# Reading a nanobody's interface with a nucleotidyltransferase domain

The surface this nanobody covers combines strands, helices and loops, with hydrophobic side chains lying among charged ones. It belongs to a nucleotidyltransferase domain-containing protein from Chloroflexota. All structures and binding effects here are computed rather than measured, and they may be mistaken.

Target: MNNKLRKAKLDAQDTRIARRFKKKLRQRLEILSLTVFGSRARGDASPESDMDVFIEVPVLTPDVRTAISEAAWEVSLDSGVVVSTIVTTPDEIRDGPMGANPLLISIEREGVPV

Starting nanobody: DVQLVESGGGLVNPGGSLRLSCAASGRSISTNAMGWFRQAPGKEREFVVAISWYGSTEDAVSLEGRFTISRDNAKNTVYLQINSLRPEDTAVYYCASSGGVFFSDIVYGTGKLYWGQGTLVTVSS

Numbering runs sequentially along each chain, with no antibody scheme. Each mutant is compared with the template, the best design so far. Mutations are always in the binder.

## CDR2 and the target's N-terminus

What does lysine in place of Glu58 do?

Prediction: The modelled interaction is about as strong as before, so the template stays. Glu58 only grazes the target's N-terminal residues, while lysine rests against Leu5. Charge seems to matter little at this position.

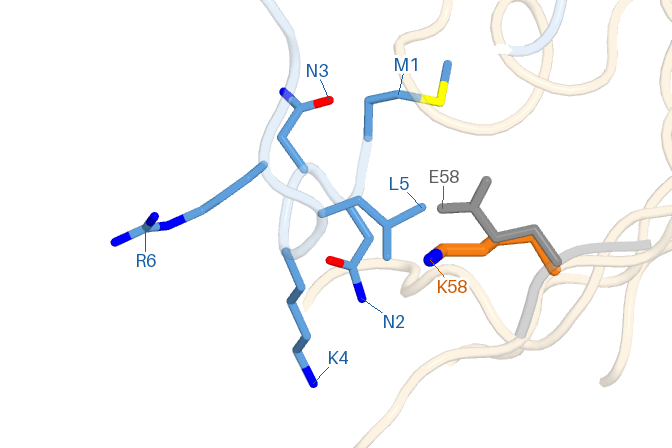
Lysine in place of Glu58 near target Met1 to Arg6, with the old side chain gray, the new one orange and target residues blue. These views use one predicted model apiece and draw its polar contacts as dashes; the text follows the consensus of the predictions, so the two can differ.

## CDR3 along the target's strands and helices

How does phenylalanine in place of Gly100 fare?

Prediction: This mutant is far less likely to bind, by the model, and is set aside. Glycine lightly brushes target Leu32, Ser33 and Glu56, and with phenylalanine no reliable complex emerges. There may be no room for a ring.

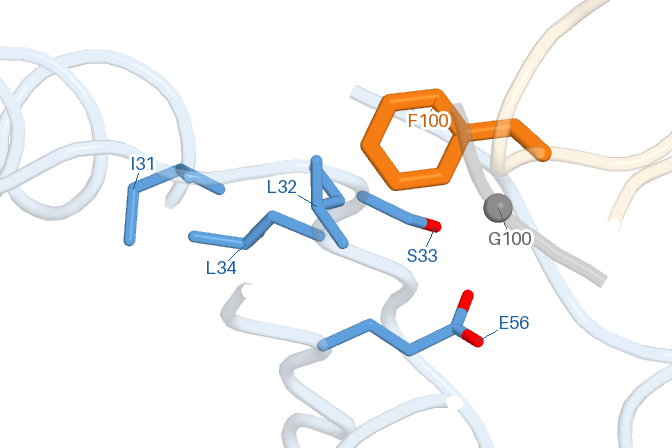
Phenylalanine in place of Gly100, overlaid on the template's pose, near target Leu32, Ser33 and Glu56.

What follows from phenylalanine in place of Ser104?

Prediction: The modelled interaction gets stronger, and this mutant becomes the template. Serine lies against target Pro113 alone, whereas the ring also reaches Thr35, Ile107 and Glu108, probably covering nonpolar surface that serine leaves open. Elsewhere, binder Tyr54 gains a hydrogen bond to target Glu108.

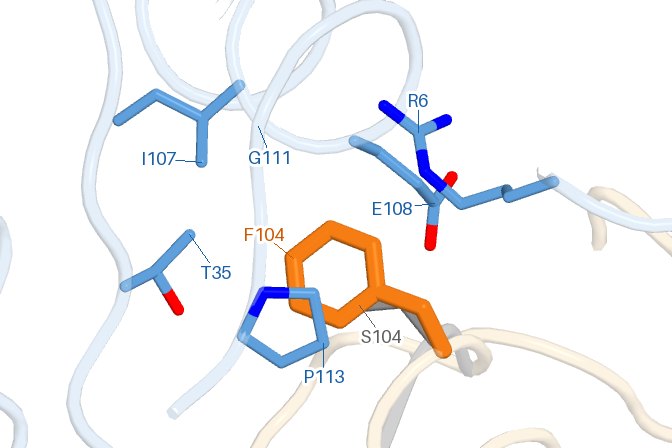
Phenylalanine in place of Ser104, with target Thr35, Ile107, Glu108 and Pro113.

What happens with asparagine in place of Phe102?

Prediction: By the model, binding becomes far less likely, and the template stands. Phe102 nestles among target Phe54, Leu104, Ile107 and Glu108, while the mutant has no dependable placement. A small polar amide is presumably a poor substitute in this largely hydrophobic patch.

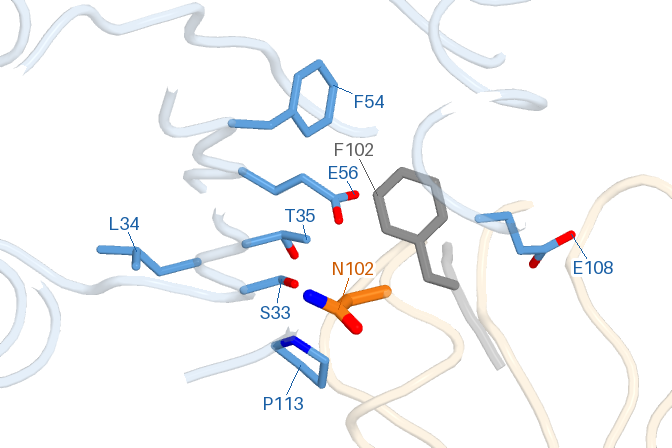
Asparagine in place of Phe102, overlaid on the template's pose, near target Thr35, Phe54 and Glu108.

What is the effect of histidine in place of Phe103?

Prediction: The modelled interaction gets much weaker, so the mutation is dropped. Phe103 leans on target Glu108 and hydrogen-bonds to it through the backbone. Histidine could in principle do both, so these contacts do not explain why the mutant lacks a convincing pose.

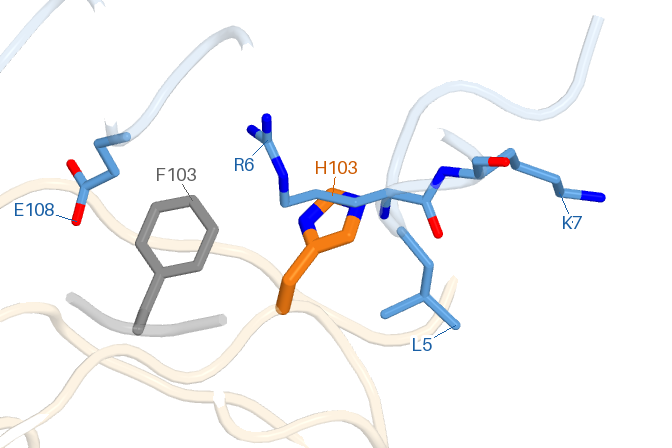
Histidine in place of Phe103, overlaid on the template's pose, with target Leu5, Arg6 and Glu108.

## CDR2 beside target Glu108

How does phenylalanine in place of Tyr54 compare?

Prediction: The mutant is less likely to bind, by the model, and is not kept. Tyr54 contacts target Ile105 and Glu108 and hydrogen-bonds to the latter. Phenylalanine touches Leu104 and Glu108 but lacks the hydroxyl. Losing that bond may matter in this template, though binder Asp105 also loses its bond to target Ser33.

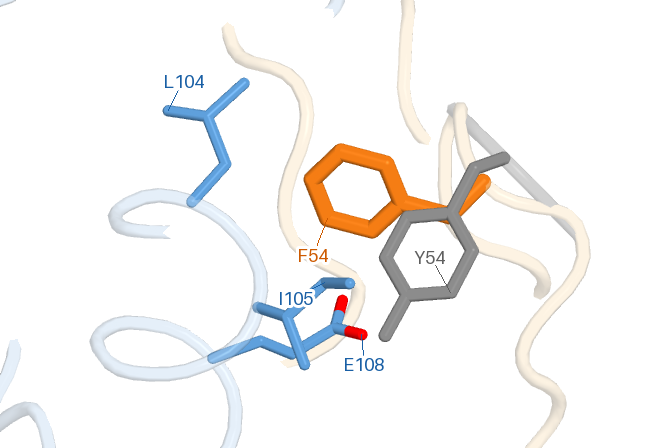
Phenylalanine in place of Tyr54, with target Leu104, Ile105 and Glu108.

## CDR3 near target Ser33 and Glu56

What does threonine in place of Gly100 bring?

Prediction: A far weaker modelled interaction leaves the template unchanged. Glycine's faint contacts with target Leu32, Ser33 and Glu56 give way to an uncertain pose. Even a small branched side chain may crowd this spot.

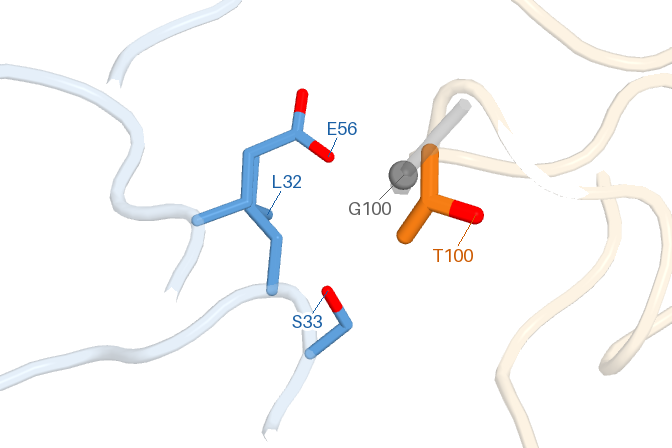
Threonine in place of Gly100, near target Leu32, Ser33 and Glu56.

And serine in place of Gly100?

Prediction: The modelled interaction gets weaker, and glycine stays. Serine adds a hydrogen bond to target Glu56, but binder Asp105 loses its bond to target Ser33 and binder Thr110 leaves target Pro113. All three replacements suggest that the loop needs glycine's small size or backbone freedom.

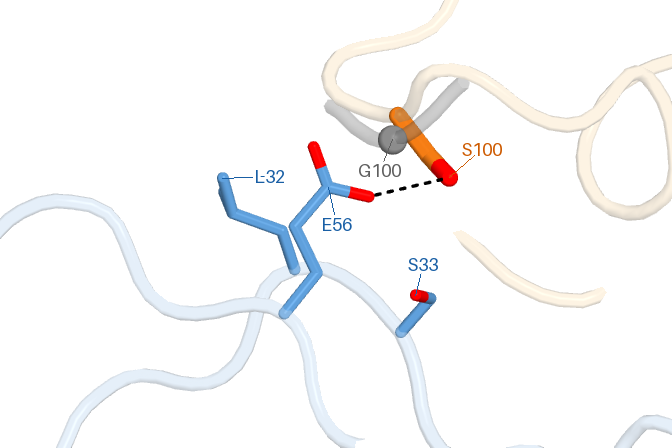
Serine in place of Gly100, near target Leu32, Ser33 and Glu56.

How does valine in place of Asp105 turn out?

Prediction: Binding is less likely, by the model, so aspartate is retained. Asp105 hydrogen-bonds to target Ser33 while sitting near the like charge of Glu56. Valine removes that repulsion but hardly reaches Ser33, and a salt bridge from binder Lys112 to target Glu30 also disappears. The polar contacts appear to be worth the nearby charge.

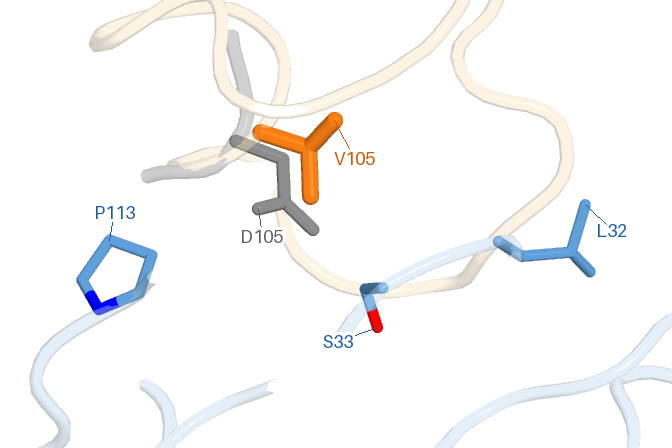
Valine in place of Asp105, with target Leu32, Ser33 and Pro113.

## CDR3 at the target's C-terminus

What comes of histidine in place of Thr110?

Prediction: The modelled interaction weakens sharply, and the template is unchanged. Both residues rest on target Pro113 and Val114, so local contacts do not account for the drop. The bulkier ring may shift the binder, since its Asp105 bond to target Ser33 and some contacts with the target's N-terminus vanish.

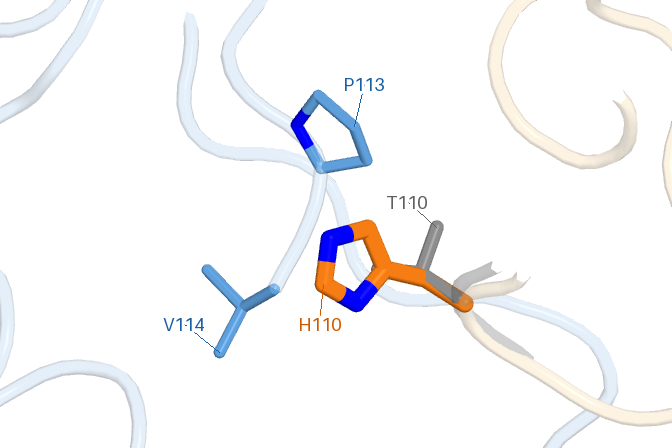
Histidine in place of Thr110, with target Pro113 and Val114.

What about tryptophan in place of Tyr108?

Prediction: This mutant is less likely to bind, by the model, and tyrosine stays. Tyr108 lies against target Arg6 and Pro113 and hydrogen-bonds to the Lys7 backbone. Tryptophan touches all three without making that bond, and binder Asp105 again loses target Ser33. Extra ring surface apparently does not make up for these bonds.

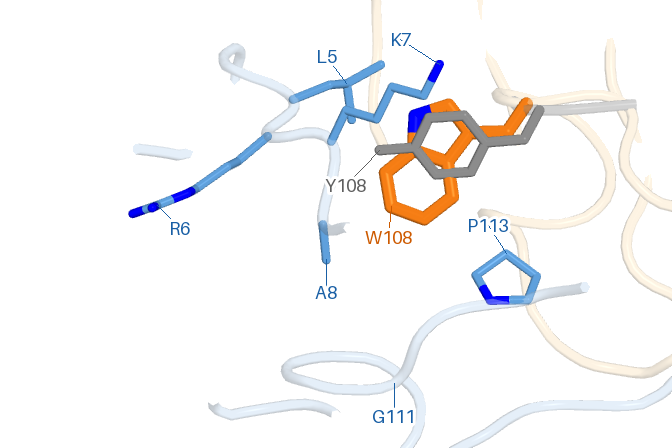
Tryptophan in place of Tyr108, with target Arg6, Lys7 and Pro113.

## Around target Ile93 and Leu104

Where does histidine in place of Trp53 lead?

Prediction: The modelled interaction gets far weaker, so the mutation is discarded. In CDR2, Trp53 rests on target Leu104, whereas histidine touches Ile93. Neighboring binder Tyr54 loses its contact with target Ile105 and its bond to Glu108. A smaller, more polar ring probably covers these hydrophobic helix residues less well.

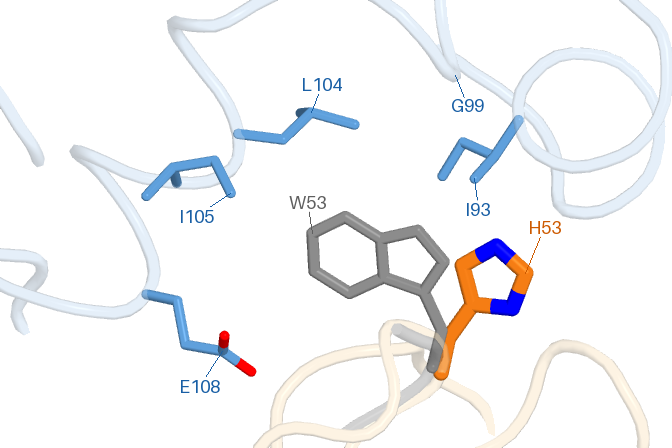
Histidine in place of Trp53, with target Ile93, Gly99 and Leu104.

What changes with leucine in place of Val101?

Prediction: The mutant is more likely to bind, by the model, and takes over as the template. Leucine keeps valine's backbone hydrogen bond to target Glu56 and its contacts with Glu56 and Ile93, while extending to Phe54 and Leu104. The longer side chain seems to fill this hydrophobic patch better.

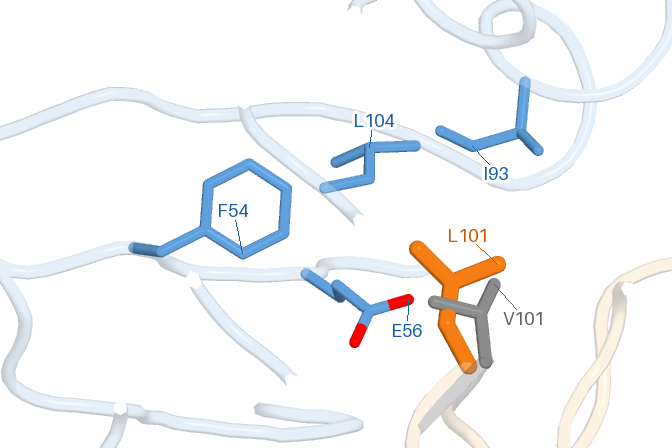
Leucine in place of Val101, with target Phe54, Glu56, Ile93 and Leu104.

## CDR2 and CDR3 around target Glu108

With Leu101 present, what does histidine in place of Phe103 do?

Prediction: The modelled interaction gets stronger, making this the new template. Phe103 here touches target Lys4, Leu5 and Glu108, with a backbone bond to Glu108. Histidine gives up the N-terminal contacts but rests on Glu108 and hydrogen-bonds to it, and binder Ser52 gains a bond there too. The same mutation fares badly alongside Val101, so leucine may seat the loop in a way that accommodates a polar ring.

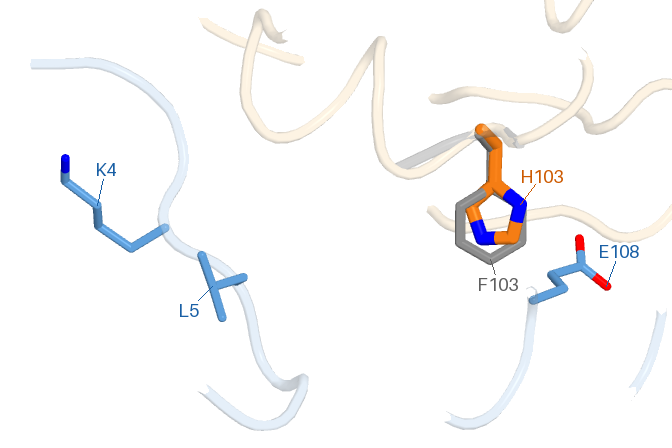
Histidine in place of Phe103, with target Lys4, Leu5 and Glu108.

How does leucine in place of Tyr54 fare?

Prediction: By the model, binding is more likely, and the mutation joins the template. Tyrosine's contacts with target Ile105 and Glu108 go, hydrogen bond included, and leucine makes no lasting contact. Binder Trp53, however, now reaches target Ile93 and Gly99. Removing the ring, which phenylalanine retains, may let Trp53 settle, and binder Ser52 now supplies Glu108 with a partner.

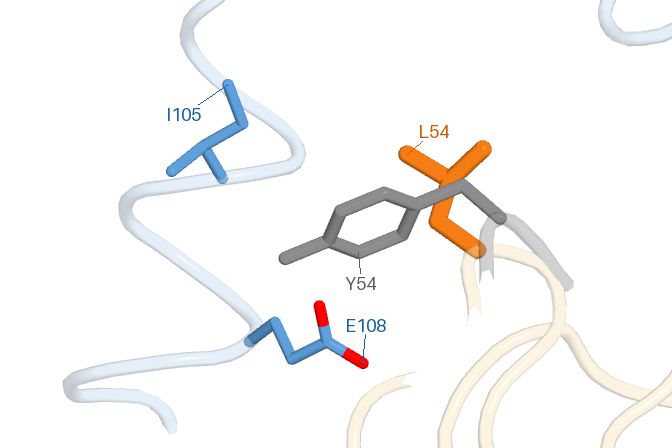
Leucine in place of Tyr54, near target Ile105 and Glu108.

## CDR3 over target Pro113

What results from glycine in place of Phe104?

Prediction: The modelled interaction gets much weaker, and phenylalanine remains. Its ring spans target Thr35, Ile107, Glu108 and Pro113, while the glycine mutant finds no trustworthy pose. Glycine probably leaves that surface bare and loosens the loop.

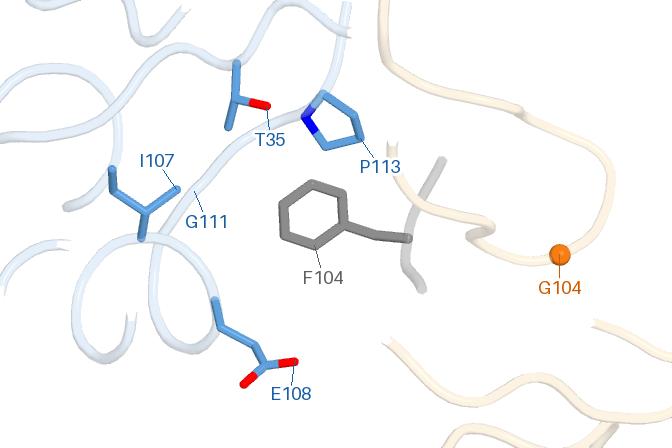
Glycine in place of Phe104, overlaid on the template's pose, with target Thr35, Ile107, Glu108 and Pro113.

What does tryptophan in place of Thr110 do?

Prediction: The mutant is far less likely to bind, by the model, and is set aside. Threonine sits on target Pro113 and Val114, but with tryptophan the binder cannot be placed with confidence. Together with the histidine result, this suggests little tolerance for bulk.

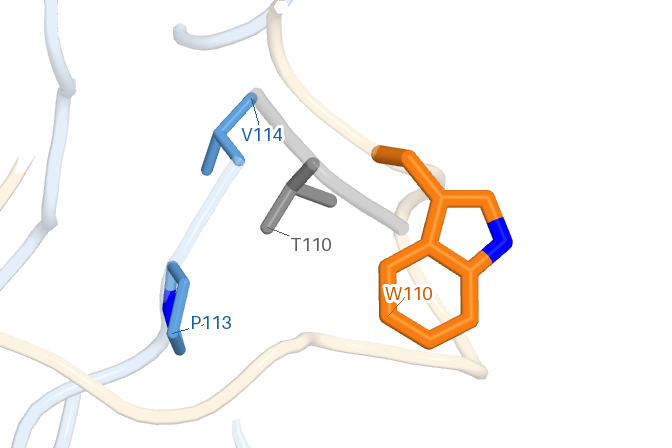
Tryptophan in place of Thr110, with target Pro113 and Val114.

## What this target wants

The best design carries Leu54, Leu101, His103 and Phe104. Its modelled interaction is far stronger than that of the starting nanobody, and its interface is predicted with confidence.

Final nanobody: DVQLVESGGGLVNPGGSLRLSCAASGRSISTNAMGWFRQAPGKEREFVVAISWLGSTEDAVSLEGRFTISRDNAKNTVYLQINSLRPEDTAVYYCASSGGLFHFDIVYGTGKLYWGQGTLVTVSS

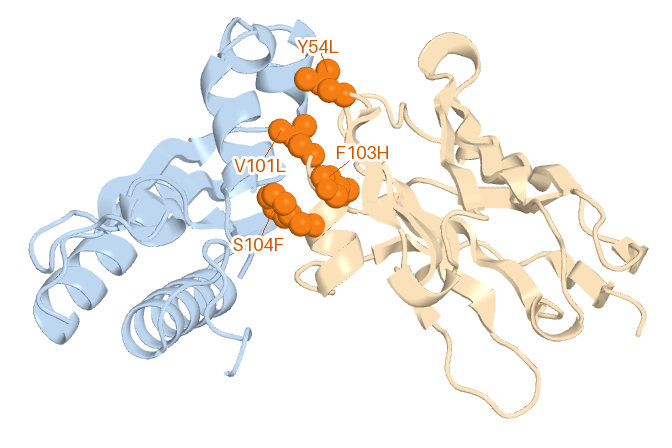
The whole final complex, with the target pale blue, the binder pale orange and the side chains that differ from the start as orange spheres.

The predictions favor large hydrophobic side chains at the center. Binder Trp53 and Leu101 cover target Ile93 and Leu104, Phe102 meets target Phe54 and Ile107, and Phe104 spans target Thr35, Ile107, Glu108 and Pro113.

Around these, they favor hydrogen bonds from the binder's Leu101 backbone to target Glu56, from binder Asp105 to target Ser33, and from binder Ser52 to target Glu108. Binder His103 also rests on Glu108, though its own hydrogen bond is absent from the final model. It helps only with Leu101 present, and Leu54 is tested only with both.

The predictions argue against a side chain at binder position 100, bulky rings at 110, smaller or more polar replacements for Trp53, Phe102 and Phe104, valine at 105 and tryptophan at 108.